Interviewer: How does a nanobody grip a stretch of beta sheet where greasy side chains lie among acids and amides? That is the problem posed by the ATP synthase epsilon chain from Mucispirillum.

Target sequence: MADKLFLELVSPEKLLVSSEVDNVFAVGLCGAFGLYPDHSPFCTELVPCVLTYAIGQETFKVIVSKGFLAVADNKVNVLVEKAVYVKDIDAAKIKAEYDVLSAELAGEIADNDIRREKETALKFCETALNN

Starting nanobody: QVKLEESGGGSVQAGGSLRLSCAASGHTFSVGIMGWFRQVPGKEREGVARVVVSSGATWYADSVRDRFTISQDNAKNTVYLQMNSLKLEDTAIYYCTLIEFNLGRWSPLIYVWGQGTQVTVSS

The predicted pose of the binder on its target:
């Protein structure tokens, strides 16, 4: 009786999740989506978002930066550049980081790749502050 | 299947530098995380520095930030850890790690650990 997904969520810092879960919700390039047991094979790039998963009556929320998600055979594999549980957010630290990034992006940044990296980081901070 | 070959460890005086390297064989660098954990005997392993191979995004533990730099050479499937301004507290066994995520195969994440290399910092 396989009524569960197995979620592995990993970032360069650590493996955040490795357990059976009831469902997974996240946001990809084409919009928000939800994964349930027996979902067809699916793969997407993730944008900075809240990744949500449930275990029984508990719901867990993780702020993720950009990354990749794949599901097949009830296994959900997620690799992201940065992740933090909503319950572990240091709002003052995130606000400080947001303010620095906002100031830097208001100025000149010659390297387009550096600008995009900072925009992604800013979006991560926005996502964290709104949750 | 995937093998990690570590090198560059050794002994150095405090304030000195060392460069670790880790070469991966038997895999393609499409999506993955490579880097180092370290372990002081009697304590739990702790992450040191890691990089997302596909994008170059990095992470550093607070204790090594600004002193250690992780870099990669994708042509050689190799990552490097430049360790500057070494402290006595950096003495540990350093383990190269790889987490591989193959988007084209729908396979689970594959976790690989190296054999470890000793870094000893003396005063």
């Amino acid at each position: 009786m396989a009524d569960k997904l197995f979620l592995e969520l990993v970032s360069p810092e650590k493996l955040l999740v490795s357990s059976e879960v009831d469902n997974v919700f996240a946001v990809g390039l084409c919009g928000a989506f939800g994964l349930y047991p027996d979902h067809s094979p699916f793969c997407t790039e993730l944008v900075p978002c809240v990744l949500t998963y449930a275990i029984g009556q508990e719901t867990f929320k993780v702020i993720v930066s950009k990354g990749f998600l794949a599901v097949a055979d009830n296994k959900v594999n997620v690799l992201v550049e940065k992740a933090v549980y909503v319950k572990d957010i240091d709002a003052a630290k995130i606000k400080a980081e947001y303010d620095v990034l906002s100031a830097e992006l208001a100025g000149e940044i010659a390297d387009n790749d550096i600008r995009r990296e900072k925009e992604t980081a800013l979006k991560f901070c926005e996502t964290a502050l709104n949750n | 299947q995937v093998k990690l070959e570590e090198s560059g460890g050794g002994s150095v005086q405090a304030g000195g530098s060392l460069r670790l390297s880790c070469a991966a064989s038997g895999h393609t660098f499409s999506v993955g995380i490579m880097g180092w954990f370290r372990q002081v005997p009697g304590k739990e392993r702790e992450g040191v520095a890691r990089v997302v191979v596909s994008s170059g995004a990095t992470w550093y533990a607070d204790s090594v930030r600004d002193r250690f730099t992780i870099s990669q050479d994708n042509a050689k499937n190799t990552v490097y850890l430049q360790m500057n301004s070494l402290k006595l507290e950096d003495t540990a066994i350093y383990y190269c790690t790889l987490i591989e995520f193959n988007l084209g195969r729908w396979s689970p994440l594959i976790y690989v650990w190296g054999q470890g290399t000793q870094v000893t910092v003396s005063s």

Designer: Every structure and binding effect here is computed, with nothing measured. Numbering is sequential along each chain, not an antibody scheme, and all mutations are in the binder.

Interviewer: Is V31R+R50K expected to keep, gain or lose binding?

Designer: Likely to lose it. In the start, V31 in CDR1 touches target F68 and L79, while R50 in CDR2 hydrogen-bonds to the backbone of target P12. The mutant cannot be placed reliably, and neither mutation can be blamed alone.

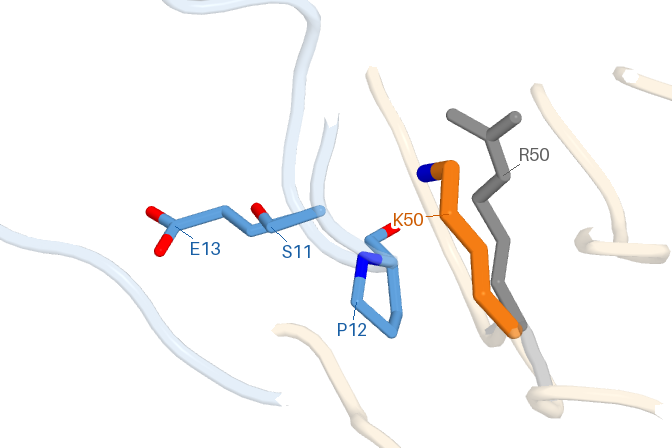
R50K overlaid on the earlier pose, with the old side chain gray, the new one orange and target S11, P12 and E13 blue. Here and below, any dashes link polar atoms that lie close in one sampled model; the text goes by what most predictions agree on, which may be fewer bonds.

Interviewer: Would you expect I33T+F101Y to loosen the hold?

Designer: Yes, the predicted hold loosens. I33 covers target V10, S11, P12 and L79, and F101 in CDR3 lies across a patch including target F68, A70 and L79. Added hydroxyls may be costly to bury there, though the new arrangement is uncertain.

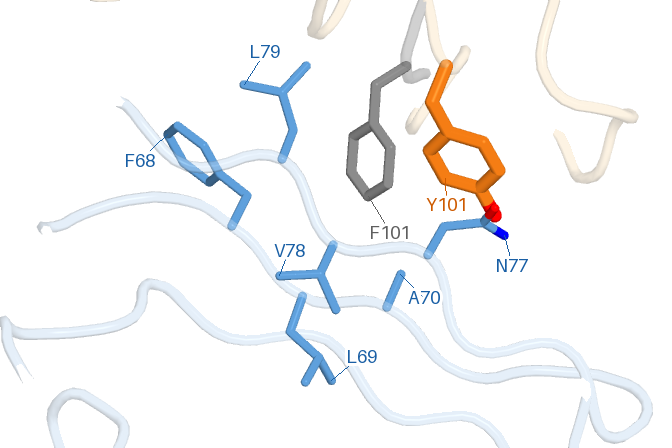
F101Y overlaid on the earlier pose near target F68, A70 and L79.

Interviewer: Is L109Y bad news for binding?

Designer: Yes, predicted binding suffers. L109 in CDR3 meets target V10 and N77, with a backbone hydrogen bond to the latter. Tyrosine may be too bulky, but there is no dependable pose to show it.

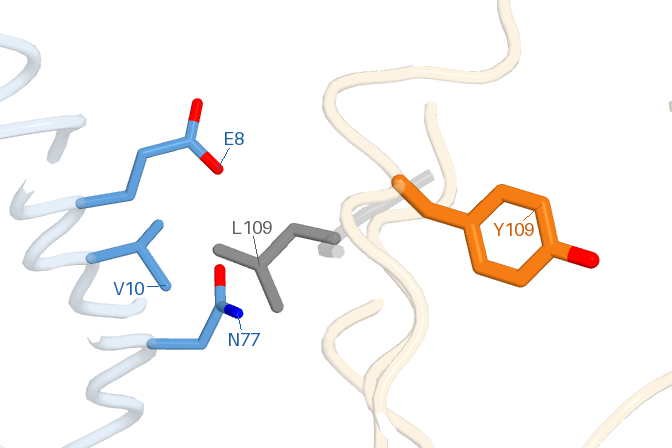
L109Y overlaid on the earlier pose near target E8, V10 and N77.

Interviewer: Should V52F keep, gain or lose binding?

Designer: Likely to gain a great deal, and it becomes the current lead. Valine at this CDR2 position reaches only target P12 and E81. Phenylalanine adds target F68, L79 and V80, probably filling hydrophobic space that valine leaves open.

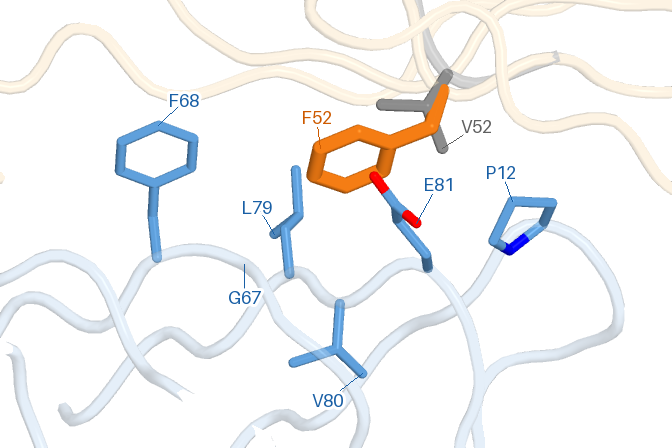
V52F with target P12, F68, L79, V80 and E81.

Interviewer: Would V31P+L109H loosen that lead's hold?

Designer: Yes, the modelled hold weakens. P31 retains target F68. H109 hydrogen-bonds to target N77 but gives up leucine's contact with target E8, while binder W106 leaves target F42 and C43. The polar contact apparently cannot offset the pair's costs.

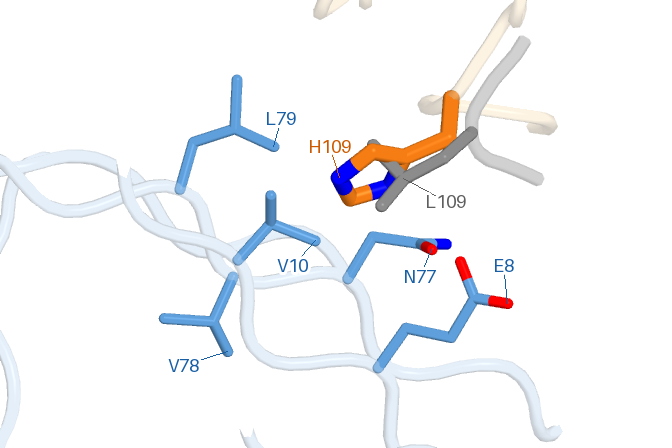
L109H with target E8, N77 and L79.

Interviewer: Is F101L bad news?

Designer: No, the prediction is about neutral, and F101 stays. Leucine keeps target A70 and L79 while losing F68 and N77. Binder L103 picks up target F68, which may compensate for the missing ring.

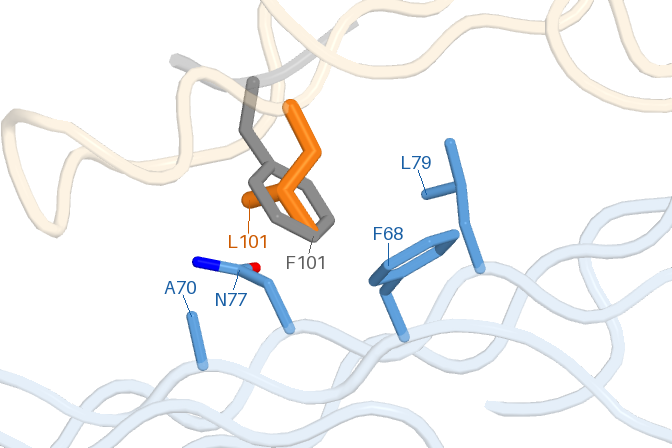
F101L with target F68, A70, N77 and L79.

Interviewer: Is I99V expected to keep, gain or lose binding?

Designer: Likely to gain, so it joins V52F in the current lead. Isoleucine at this CDR3 position grazes target V10 and L79, valine only L79. Binder R50 gains a hydrogen bond to the target S11 backbone, while I33 loses target L79 and F52 loses target P12. Trimming may let neighbours settle differently, but the contacts give no clear explanation.

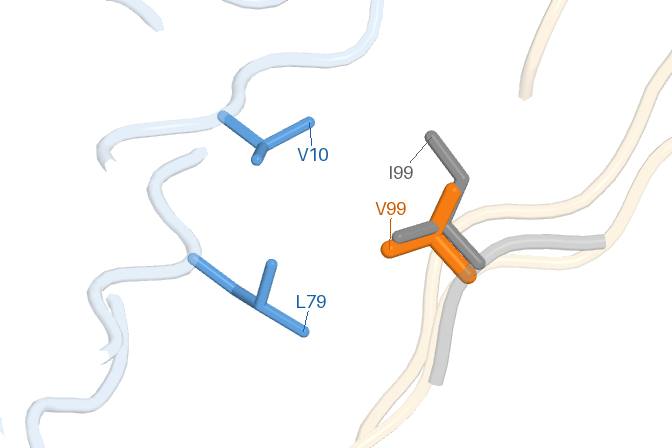
I99V with target V10 and L79.

Interviewer: Would you expect F52M+V99M to loosen the hold?

Designer: Yes, it is predicted to loosen sharply. M52 keeps target L79, V80 and E81 but loses F68. M99 reaches target V10, and R50 trades its backbone partner, target S11, for E13. Both the lost aromatic contact and crowding at 99 are plausible causes.

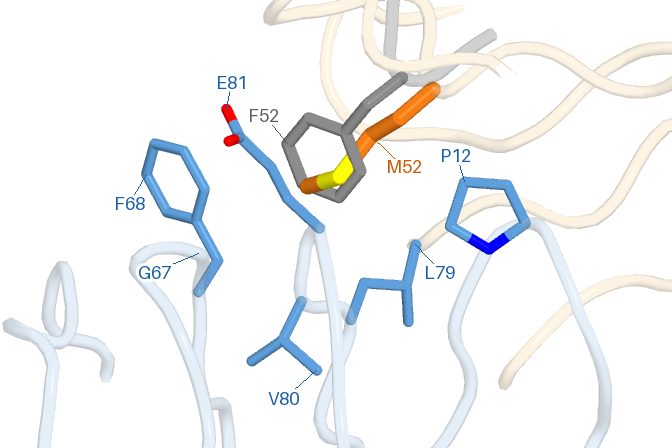
F52M with target F68, L79, V80 and E81.

Interviewer: Is Y111I bad news for binding?

Designer: Yes, computed binding falls. Y111 in CDR3 hydrogen-bonds to target E8. Isoleucine has no side-chain donor and finds no lasting contact, suggesting that tyrosine's reach and hydroxyl suit this acid.

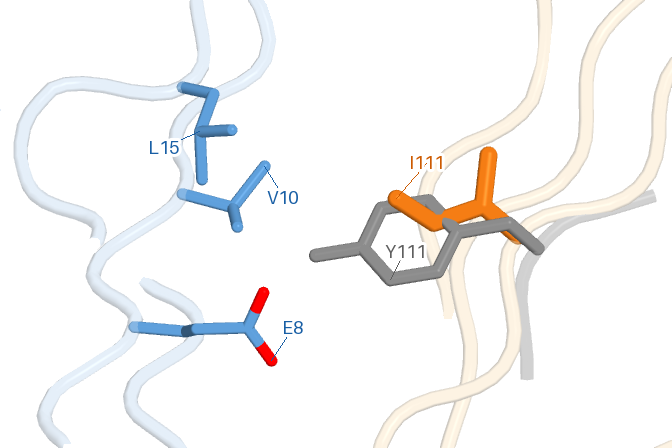
Y111I with target E8, V10 and L15.

Interviewer: Should P108L keep, gain or lose binding?

Designer: Likely to keep it, leaving the current lead unchanged. Either residue only brushes target K75 and N77, so this CDR3 side chain probably contributes little. Binder S107 gains contact with target A72 and a backbone hydrogen bond to N77, without evident benefit.

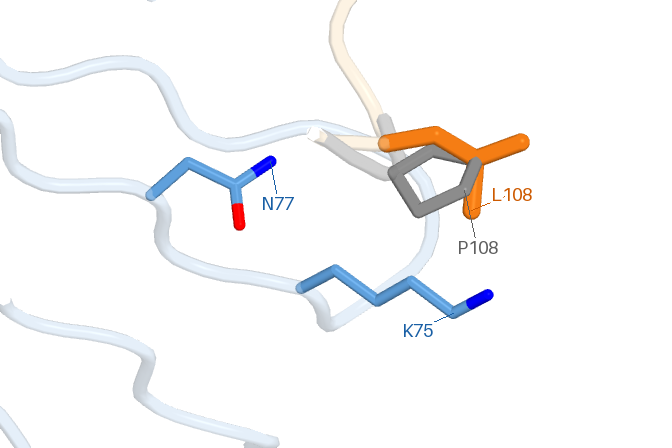
P108L with target K75 and N77.

Interviewer: Would E100Y+L109M loosen the hold?

Designer: No, the predicted hold tightens, and both enter the current lead. M109 keeps target N77 and L79 and adds E8, perhaps through its longer, flexible chain. Y100, like the glutamate it replaces, merely skims target L79, though it removes a charge. Binder I33 and V99 now rest against target L79, and L103 against target C43. The credit belongs to the pair.

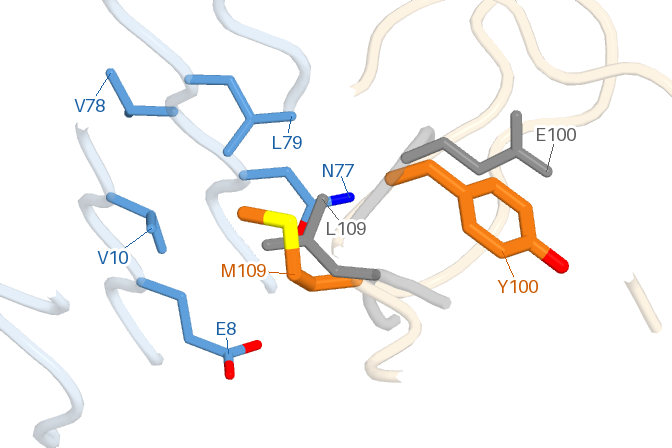
E100Y+L109M with target E8, N77 and L79.

Interviewer: Is V31M+I33L bad news?

Designer: Yes, modelled binding suffers badly. M31 keeps target F68 but loses L79. L33 holds only target P12, abandoning V10, S11 and L79. Binder F52 and F101 also lose target F68. The changes are chemically mild, so shape probably matters here, perhaps the original residues' branching near the backbone.

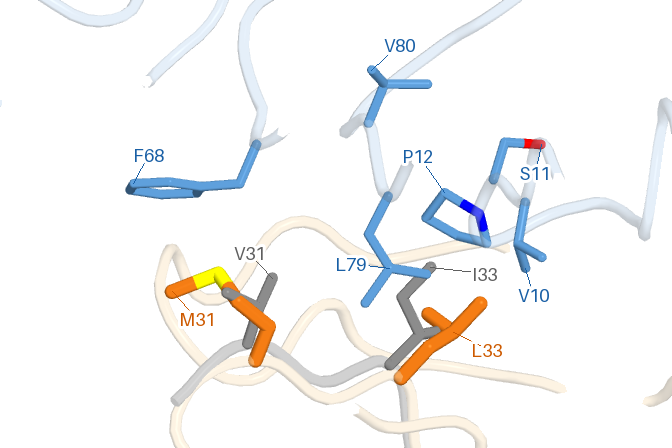
V31M+I33L with target V10, P12, F68 and L79.

Interviewer: Is A57N+L103I expected to keep, gain or lose binding?

Designer: Likely to keep it, and neither is carried forward. Position 57 still meets target E81, and 103 still meets target C43. Both sites appear to tolerate modest changes.

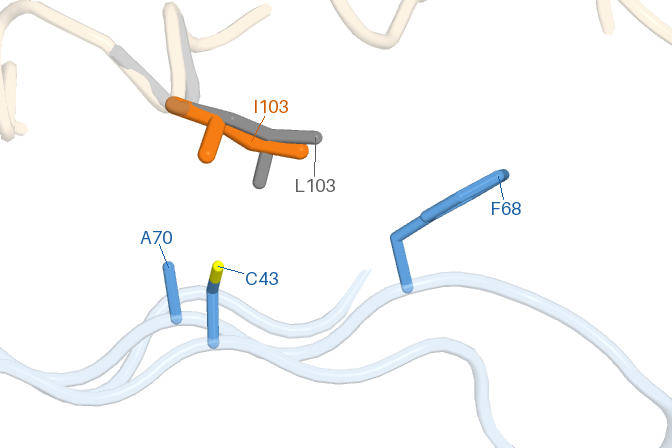
L103I with target C43, F68 and A70.

Interviewer: Would you expect S54N to loosen the hold?

Designer: No, the computed hold is about the same, so S54 stays. Asparagine makes fuller contact with target F68, and binder F101 and L103 gain contacts too. But W106 exchanges target P41, F42 and C43 for V71, so gains and losses may cancel.

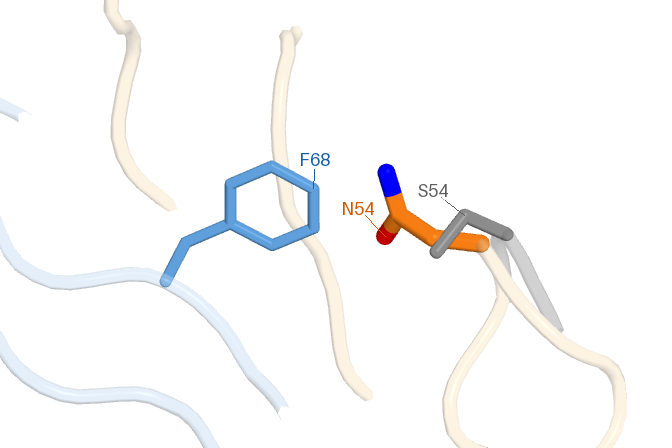
S54N with target F68.

Interviewer: Is F101T bad news for binding?

Designer: Yes, predicted binding drops. Threonine loses target F68 and A70 and scarcely reaches N77 and L79. Binder L103 shifts to target F68, as it does with F101L, but that seems insufficient without a sizeable hydrophobic residue at 101.

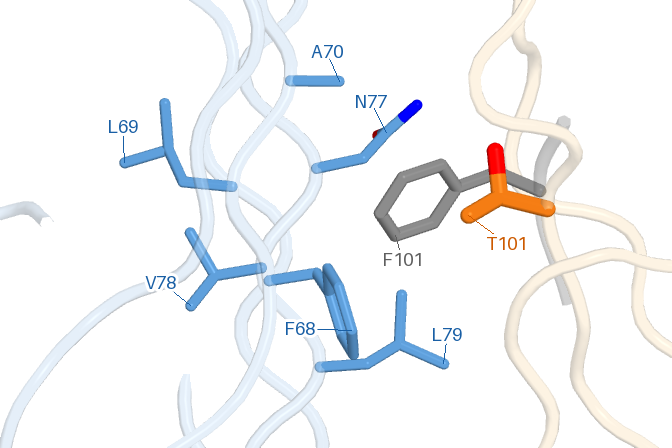
F101T with target F68, A70, N77 and L79.

Interviewer: Should W59L+W106F keep, gain or lose binding?

Designer: Likely to lose it. L59 still touches target P12 and E13, and F106 retains target P41, F42, C43 and A72 while adding A70. Those contacts don't explain the decline. Smaller side chains may bury less surface, and R50 also loses its hydrogen bond to target S11.

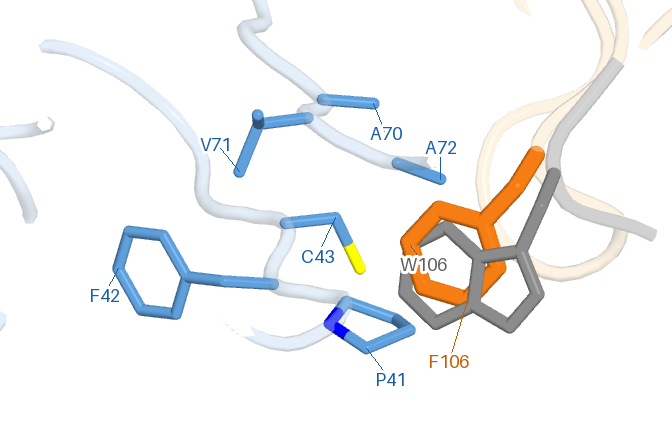
W106F with target P41, F42, C43 and A72.

Interviewer: Would S55D+F101S loosen the hold?

Designer: Yes, the predicted loss is large. S55 hydrogen-bonds to target E81, whereas aspartate puts a like charge beside it, despite forming a salt bridge with target K66. S101 largely vacates phenylalanine's patch, and W106 loses target F42 and C43. Repulsion and lost packing could both contribute.

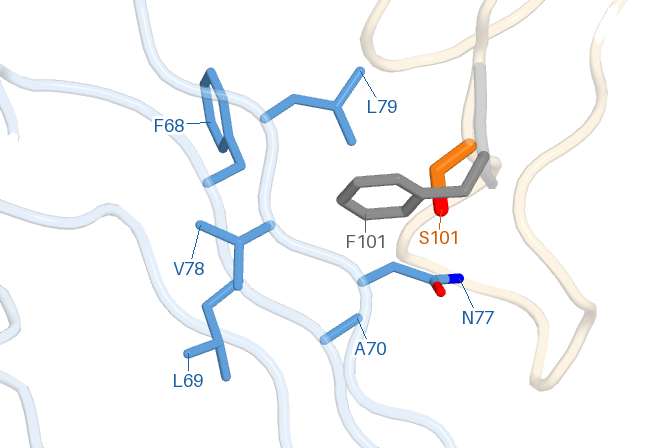
F101S with target F68, A70, N77 and L79.

Interviewer: Is I33Y+F101G bad news?

Designer: Yes, binding is expected to suffer severely. Tyrosine may crowd isoleucine's place against target V10 and P12, while glycine removes the side chain covering target F68, A70, N77 and L79. That remains inference, since no trustworthy pose emerges.

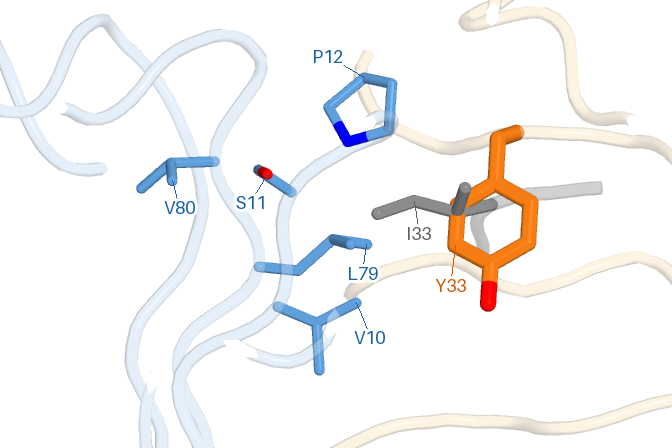
I33Y overlaid on the earlier pose near target V10, P12 and L79.

Interviewer: Which design ranks best overall?

Designer: V52F+I99V+E100Y+L109M, with a confidently modelled interface and far better predicted binding than the start.

Its sequence: QVKLEESGGGSVQAGGSLRLSCAASGHTFSVGIMGWFRQVPGKEREGVARVFVSSGATWYADSVRDRFTISQDNAKNTVYLQMNSLKLEDTAIYYCTLVYFNLGRWSPMIYVWGQGTQVTVSS

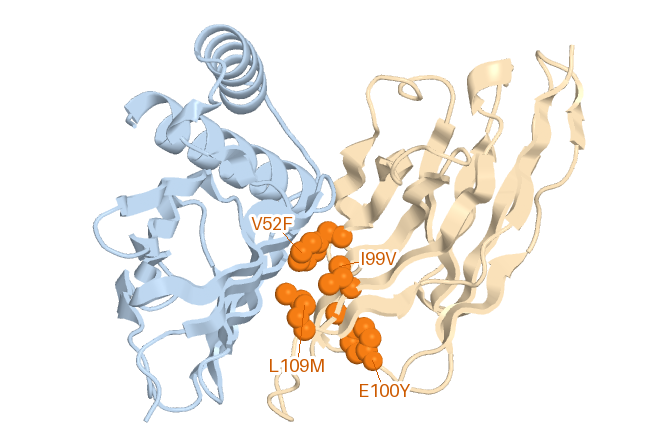
The whole final complex, target pale blue and binder pale orange, with side chains that differ from the start as orange spheres.

Interviewer: What does this target want from a binder?

Designer: The predictions favor hydrophobic cover over target F68 and L79, with phenylalanine at binder position 52 and phenylalanine or leucine at 101. They favor a small valine at 99 and, as a pair, Y100 with M109. Compact V31 and I33 and broad W59 and W106 look worth keeping, though that evidence comes from double mutants.

Around that core, they favor hydrogen-bond donors: R50 for the target S11 and P12 backbone, S55 for target E81, and Y111 for target E8. They argue against small polar residues at 101 and tyrosine at 109 and, less directly, against reshaping 31 and 33 or placing an acid beside target E81.